The target was a bacterial DUF3037 domain-containing protein.

Target sequence: MPMPDSADQPRPQSHPYEYALIRVVPRVDREEFVNVGVILLCRTLHFLDLRLRVDEARLLALHPGVDLDQVRAHLALIPQVMAGAGPFAGLDRAERFRWVAAPHSTTVQASPIHSGLCQDPVTALEQIFNKMVG

Starting minibinder sequence: QELSAKTLFLLFVWMLDYFLELLEDGKEIPESDKRILIKLGKAFAKQLPDAKEDVKKLIENAEDYEDLLKAFLEFKEKYFQ

Modelled complex:
Amino acid sequence: MPMPDSADQPRPQSHPYEYALIRVVPRVDREEFVNVGVILLCRTLHFLDLRLRVDEARLLALHPGVDLDQVRAHLALIPQVMAGAGPFAGLDRAERFRWVAAPHSTTVQASPIHSGLCQDPVTALEQIFNKMVG
Amino acid sequence: QELSAKTLFLLFVWMLDYFLELLEDGKEIPESDKRILIKLGKAFAKQLPDAKEDVKKLIENAEDYEDLLKAFLEFKEKYFQ
Repeated sequence: MPMPDSADQPRPQSHPYEYALIRVVPRVDREEFVNVGVILLCRTLHFLDLRLRVDEARLLALHPGVDLDQVRAHLALIPQVMAGAGPFAGLDRAERFRWVAAPHSTTVQASPIHSGLCQDPVTALEQIFNKMVG
Repeated sequence: QELSAKTLFLLFVWMLDYFLELLEDGKEIPESDKRILIKLGKAFAKQLPDAKEDVKKLIENAEDYEDLLKAFLEFKEKYFQ
């Protein structure tokens, strides 16, 4: 049976996205973490963006000896990669996302990659950030 | 737009940690990622002062990520104490 060719014009199209949470792990050996951000990629809309917020009180409560200057320095690397600074200039958005979401055992880590559908990736990023980092 | 030597070193360490995670999981390091490590090394060498010519040459002559790690660790001992 042939499929119909008609288009559904009244609804905005849904776009697949991927995201990872950005985590600070004050003591890597204990594997305890605080979510501090979200990076989201929507390939079909050419979208890659990041939201970060560090709750220093939660980090200090988890580990009083955490080096917040070191945490800030490592987190600052992420926007550099995403912006294509220096050696990353030749990477496309998906490659930059893969780098940020790559597995690490350092103080700054990413969660597993998650997927969803959105109409607007800006809204999806905001909603995930509020829910998971909040 | 140009990254500092300290930022490039932190990126290099961050990338090498990623490589180690792949190897521990029995995975191969993508060739494209190895090429980025080479570019990081060259960008880092460009930021070194002339007094560090021996370290610049080590970075420029590196053929794999292990050579670059050795060069960066030597720089860390001299640069950050």

All structures and binding outcomes described here were predicted by computation rather than measured.

## Candidate 1: I36T

I36T lowered predicted affinity. In the binder's second helix, I36 had rested against the target's F88, L91 and W99, whereas threonine reached only L91. A smaller, more polar side chain probably covered this hydrophobic patch less well. The starting design remained the parent sequence.

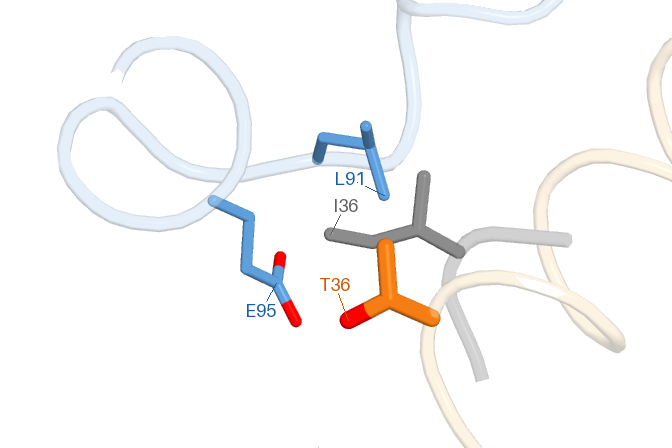
Binder substitution I36T near target L91 and E95, with the old binder laid onto the new pose (old side chain gray, new one orange, target residues blue). Each close-up shows one of several predicted models, with close polar atoms joined by dashes; the text counts only contacts that most of the models share.

## Candidate 2: L11A, I36L

Carrying L11A and I36L, the binder was greatly improved in predicted binding. In the first helix, A11 kept the leucine's contacts with target L77 and F88 and added W99. L36 held on to target F88 and L91 while trading W99 for P87. The smaller residue at 11 may have let the helix settle closer, although neither substitution was tested alone. This became the parent sequence.

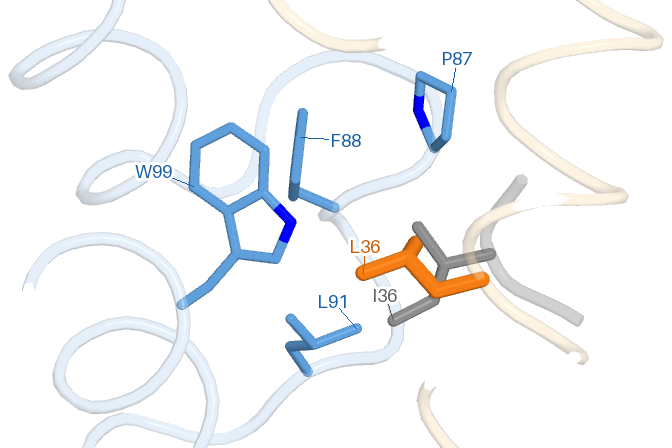
Binder substitution I36L with target P87, F88, L91 and W99.

## Candidate 3: W14L

Predicted affinity for the W14L variant went up. In the first helix, leucine gave up the tryptophan's contacts with target L77, I78 and V108 and its side-chain hydrogen bonds. It still touched target H74, W99, H104 and T106 and kept the backbone hydrogen bond to H104. Nearby, binder L10 regained target L77, and binder D17 formed a hydrogen bond to H104. The bulky ring may have kept its neighbors from seating well. W14L was carried forward.

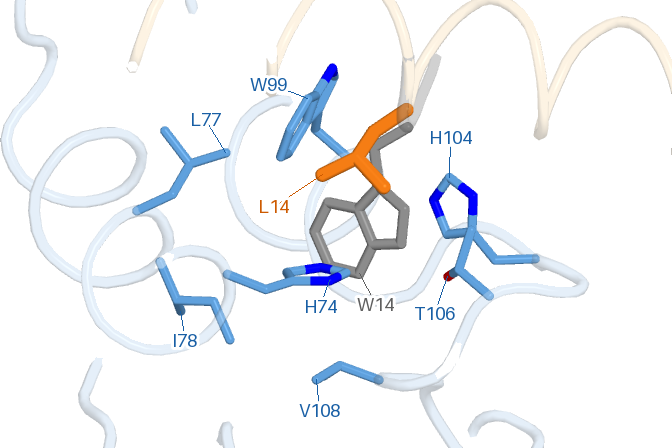
Binder substitution W14L with target H74, L77, I78, W99, H104, T106 and V108.

## Candidate 4: A11P, L14I

Following A11P and L14I, the binder was predicted to bind much more weakly, and its pose shifted. P11 lost target L77, while I14 touched only H104 and no longer made the backbone hydrogen bond. Proline disrupts helical hydrogen bonding, and isoleucine branches close to the backbone, so either could have unsettled the first helix. Neither was kept.

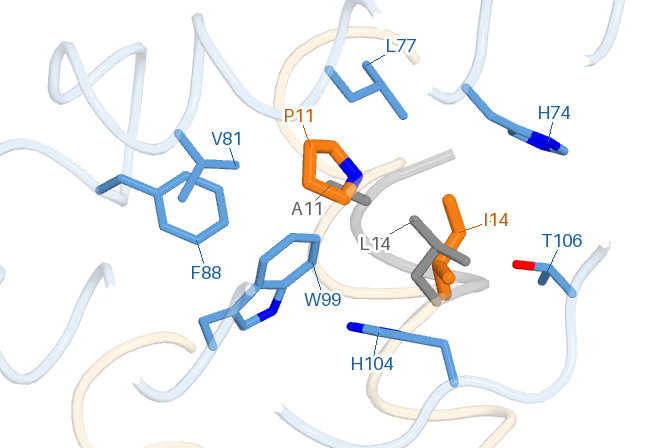
Binder substitutions L14I and A11P with target H74, L77, V81, F88, W99, H104 and T106.

## Candidate 5: D17N

With the parent sequence as the baseline, D17N sharply lowered predicted affinity. The aspartate, in the first helix, had hydrogen-bonded to target H104 and the backbone of S105. Asparagine kept the backbone bond and added another to S105, but merely touched H104. Since the two residues are nearly the same size, the result suggested that this target loop preferred a charged carboxylate to a neutral amide. D17 stayed.

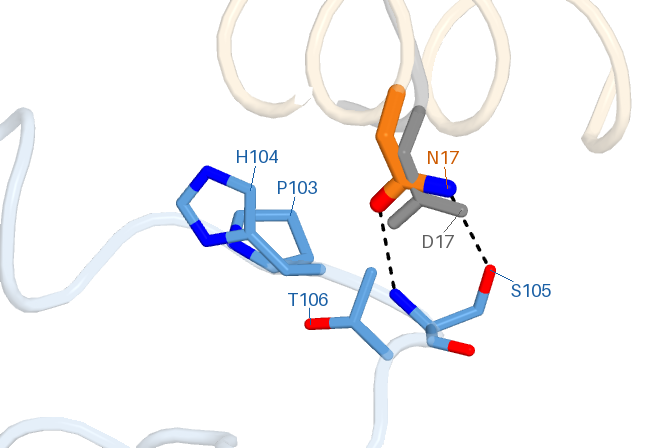
Binder substitution D17N with target P103, H104, S105 and T106.

## Candidate 6: M15T

M15T reduced the binder's predicted affinity. Methionine in the first helix had lain against target W99, and threonine formed a hydrogen bond to that residue instead. Binder A11 also lost W99, and binder L3 lost target F88. In this background, the polar contact apparently did not make up for the lost hydrophobic ones. The parent sequence was unchanged.

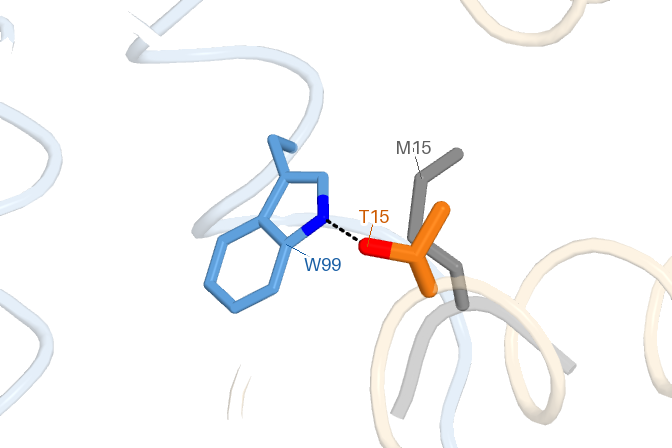
Binder substitution M15T beside target W99.

## Candidate 7: L40M

Carrying L40M, the binder was impaired in predicted binding relative to the parent sequence. Methionine kept this second-helix position on target P87 and F88 and extended to L91, but binder L10 and A11 lost target H74 and W99, respectively. The longer, more flexible chain may have fitted less snugly, though its own contacts did not explain the drop. L40 was retained.

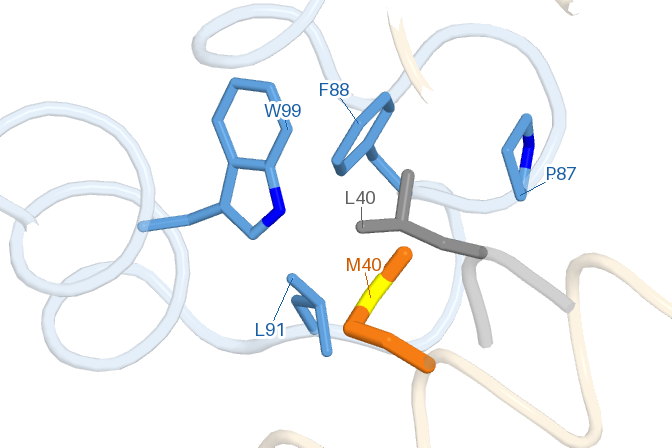
Binder substitution L40M with target P87, F88, L91 and W99, the old binder laid onto the new pose.

## Candidate 8: Q1H, L8N, A11F, Y18T

Predicted affinity for the variant with Q1H, L8N, A11F and Y18T fell steeply. H1 lost the backbone hydrogen bond to target G86, and N8 only grazed P87, where leucine had rested. F11 gained target V81 but lost W99. T18 exchanged the tyrosine's contacts with target A102 and P103 for a hydrogen bond to H104. Crowding at 11 and reduced nonpolar contact at 8 and 18 were both plausible causes. The set was dropped.

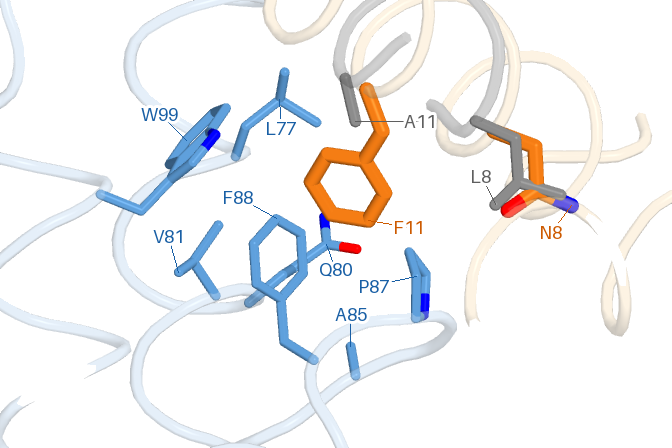
Binder substitutions A11F and L8N with target L77, Q80, V81, A85, P87, F88 and W99.

## Candidate 9: L3W, L14V, D33E, L40F

Following L3W, L14V, D33E and L40F, modelled binding was far weaker. W3, in the N-terminal loop, spread onto target L77 and P87 and hydrogen-bonded to Q80, while E33 preserved the salt bridge with target R98. However, V14 lost side-chain contact with target H104 and T106, and F40 lost P87. The broader footprint at 3 apparently could not offset changes elsewhere, and none of these was adopted.

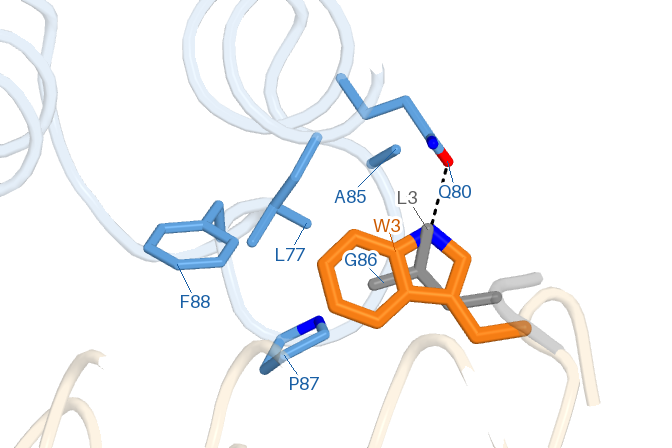
Binder substitution L3W with target L77, Q80, A85, G86, P87 and F88.

## Candidate 10: L36P, L40F

Against the parent sequence, L36P with L40F greatly lowered predicted affinity. P36 left the target's P87, F88 and L91 and touched only E95, whereas F40 kept the leucine's partners, P87 and F88. Proline probably uncovered the hydrophobic patch and strained the second helix, but the phenylalanine could also have contributed. Both leucines stayed.

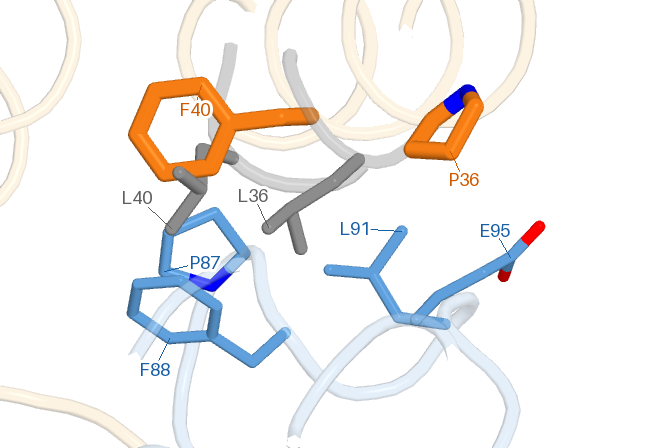
Binder substitutions L36P and L40F with target P87, F88, L91 and E95, the old binder laid onto the new pose.

## Candidate 11: Q1R, T7E, M15T, E21H

Together, Q1R, T7E, M15T and E21H raised predicted affinity. R1 added a hydrogen bond to target Q80, while E7, like the threonine before it, only skimmed L77 and Q80. T15 hydrogen-bonded to target W99. H21 kept the glutamate's contacts with target H104 and S105 and added P103. Elsewhere, binder P30 met target R98, and binder S32 hydrogen-bonded to E95 and R98.

M15T alone had been unfavorable, so its effect was either outweighed or altered by the others. No single substitution could be credited, and all four entered the parent sequence.

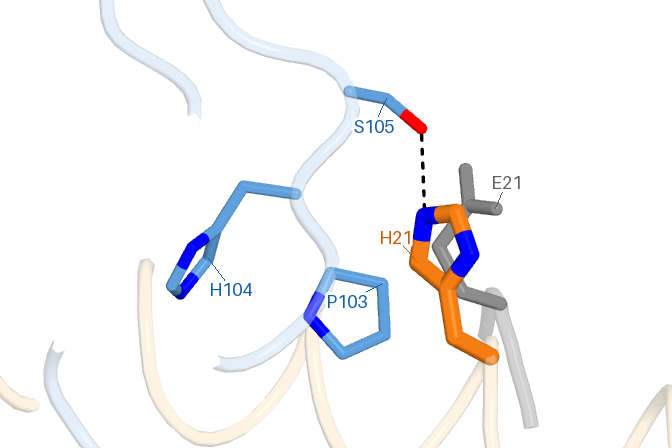
Binder substitution E21H with target P103, H104 and S105.

## Candidate 12: E2I

Carrying E2I, the binder was essentially unchanged in predicted binding. Both glutamate and isoleucine only brushed target G86 from the N-terminal loop, which probably left their very different chemistry little to act on. E2 was retained.

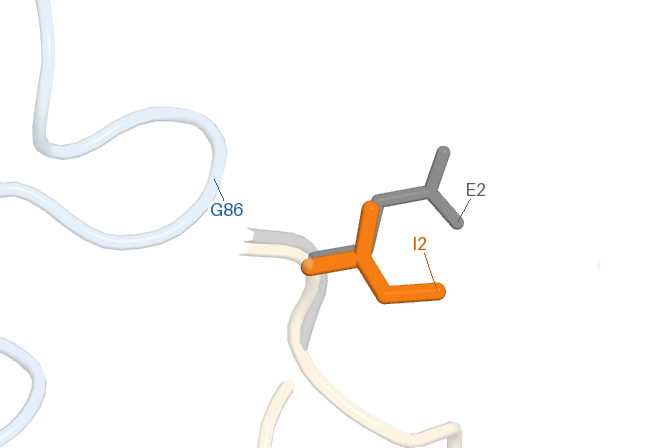
Binder substitution E2I near target G86.

## Candidate 13: R1H, L10M, D17N, P49G

Predicted affinity for the variant with R1H, L10M, D17N and P49G dropped sharply. H1 lost the hydrogen bond to target Q80 but touched A85, and M10 kept the leucine's contacts with target A73, H74 and L77. Position 49, in the third helix, had no lasting target contact before or after. N17 hydrogen-bonded to the backbone of target H104 rather than that of S105. D17N was the likeliest cause, given its earlier effect alone. The parent sequence stood.

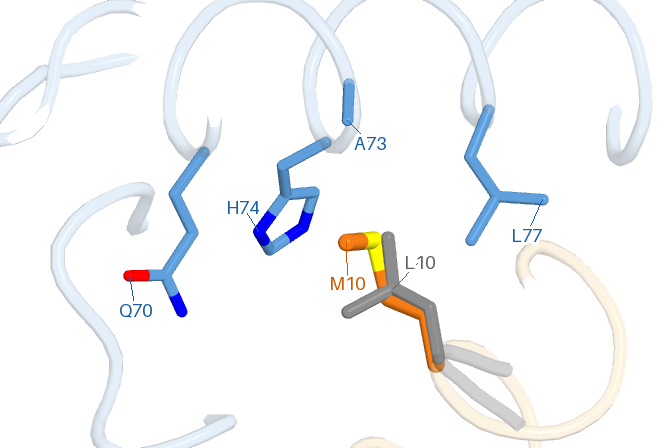
Binder substitution L10M with target Q70, A73, H74 and L77.

## Candidate 14: R1Q, E7Q, H21S, K39A

Following R1Q, E7Q, H21S and K39A, the binder was predicted to bind about as strongly as before. Q1 lost the hydrogen bond to target Q80 but kept the backbone bond to G86, and Q7 settled against target L77. S21 gave up target H104 and S105 while hydrogen-bonding to the backbone of P103. A39 still touched target P87. These positions seemed tolerant, although gains and losses could have cancelled. The set was not adopted.

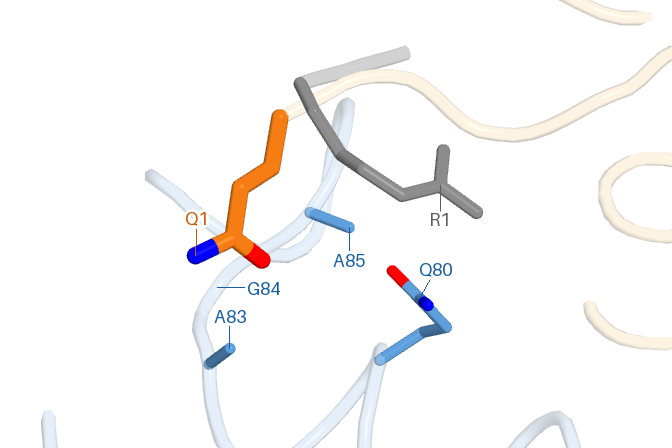
Binder substitution R1Q with target Q80, A83, G84 and A85.

## Candidate 15: R1S, E7I, D17E, L40I

Relative to the parent sequence, R1S, E7I, D17E and L40I greatly reduced predicted affinity. S1 kept only the backbone bond to target G86, and I7 remained at the fringe of the interface. E17 touched target S105 but lost the hydrogen bond to its backbone and the contact with H104. I40 lost target P87. Glutamate kept the charge at 17 but may have been too long, although its effect was not isolated. All four were discarded.

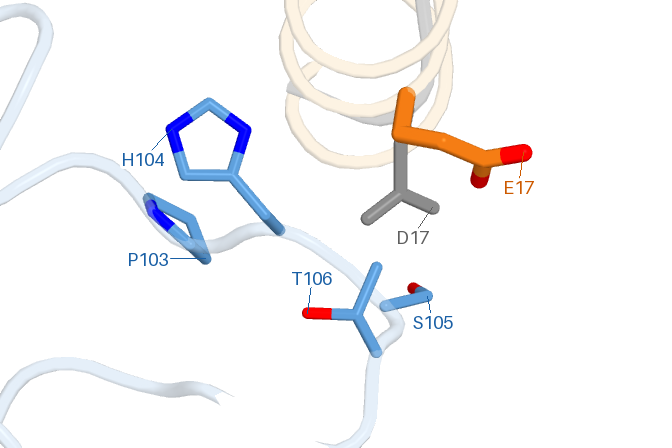
Binder substitution D17E with target P103, H104, S105 and T106.

## Candidate 16: D67K, K70A

D67K and K70A left predicted affinity about the same. Both positions lay in the binder's fourth helix and had no lasting contact with the target in either form, which probably explained why changing their charges mattered so little. Neither was carried forward.

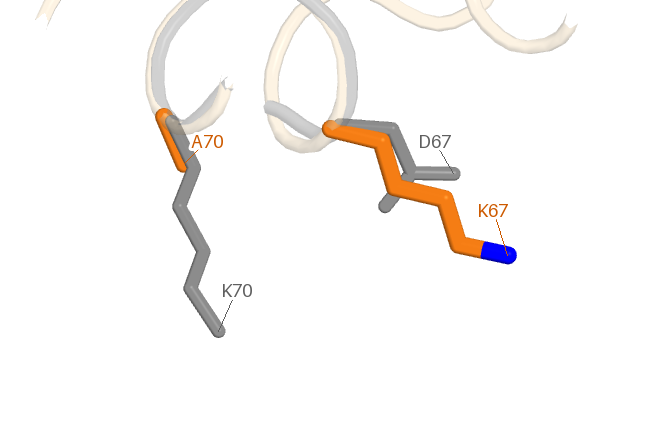
Binder substitutions D67K and K70A, with no target residue close enough to be drawn.

## Candidate 17: P30L, S32I, L36K, L40T

Carrying P30L, S32I, L36K and L40T, the binder lost predicted affinity. L30, in the loop before the second helix, made only glancing contact with target R98, where proline had rested. I32 touched target E95 but could not make the serine's hydrogen bonds to E95 and R98. K36 left target P87, F88 and W99 for L91 and the backbone of E95, bringing its positive charge near R98. T40 kept target P87 and F88. Lost hydrogen bonds, reduced hydrophobic cover and charge repulsion may all have contributed. The parent sequence was kept.

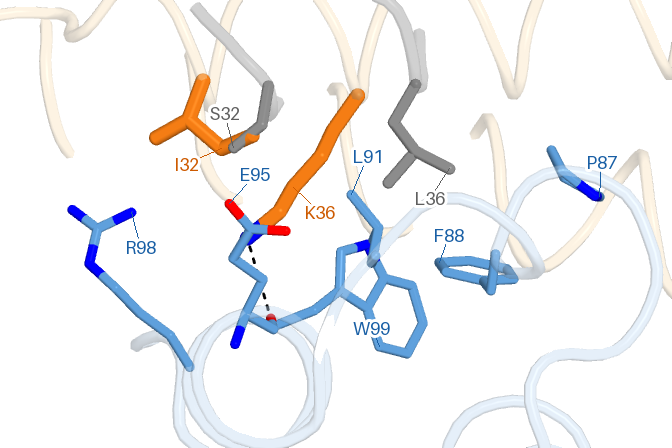
Binder substitutions L36K and S32I with target P87, F88, L91, E95, R98 and W99.

## Candidate 18: K39A

Predicted affinity for the K39A variant stayed about the same. Alanine touched target P87 from the second helix as lysine had, suggesting that the long chain and its charge added little. K39 was retained.

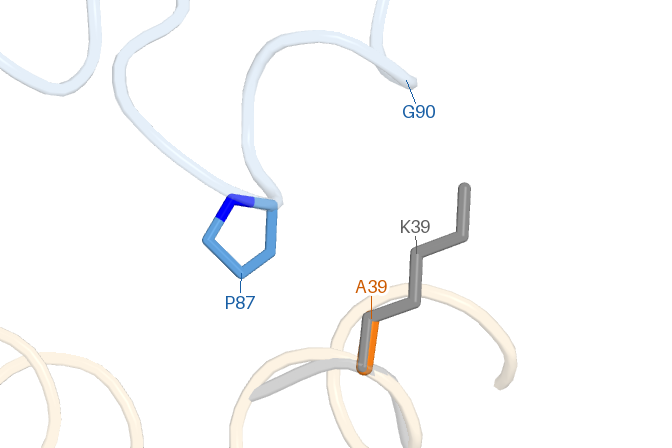
Binder substitution K39A with target P87 and G90.

## What the predictions favored

The best design was candidate 11, which differed from the start by Q1R, T7E, L11A, W14L, M15T, E21H and I36L. Its predicted binding was far better than the starting design's, and its interface was modelled with confidence.

Final sequence: RELSAKELFLAFVLTLDYFLHLLEDGKEIPESDKRLLIKLGKAFAKQLPDAKEDVKKLIENAEDYEDLLKAFLEFKEKYFQ

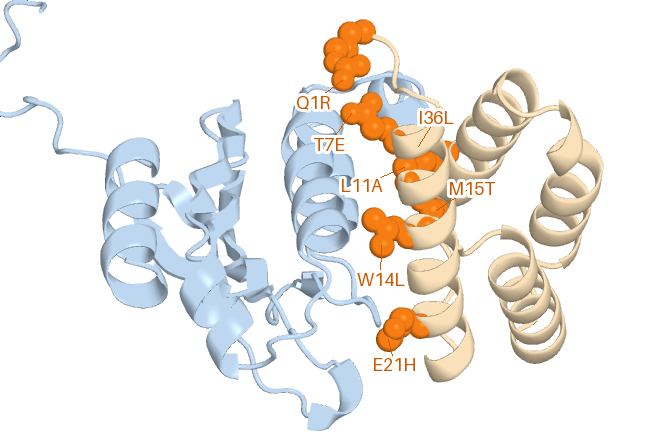
The final complex, with the target pale blue, the binder pale orange and the side chains that differ from the start shown as orange spheres.

The predictions favored compact nonpolar side chains over the target surface formed by L77, P87, F88 and W99. On the binder, that meant leucine rather than tryptophan at 14, leucine at 40, and the pairing of alanine at 11 with leucine at 36. Binder L3, L8 and L10 extended this cover.

Polar contacts lay around that core. The clearest preference was for aspartate at binder position 17, facing target H104 and S105, with binder Y18 resting on A102 and P103. Binder S32 and D33 engaged target R98, although their contributions were not isolated. Binder positions 2, 39, 67 and 70 tolerated the changes tried, as did 1, 7 and 21 in one combination.

The predictions argued against asparagine at 17, threonine at 36 and methionine at 40, and against threonine at 15 when introduced alone. Evidence from combined substitutions also disfavored proline in the contacting helices, phenylalanine at 11 or 40, isoleucine or valine at 14, glutamate at 17, and lysine at 36 beside the target's R98.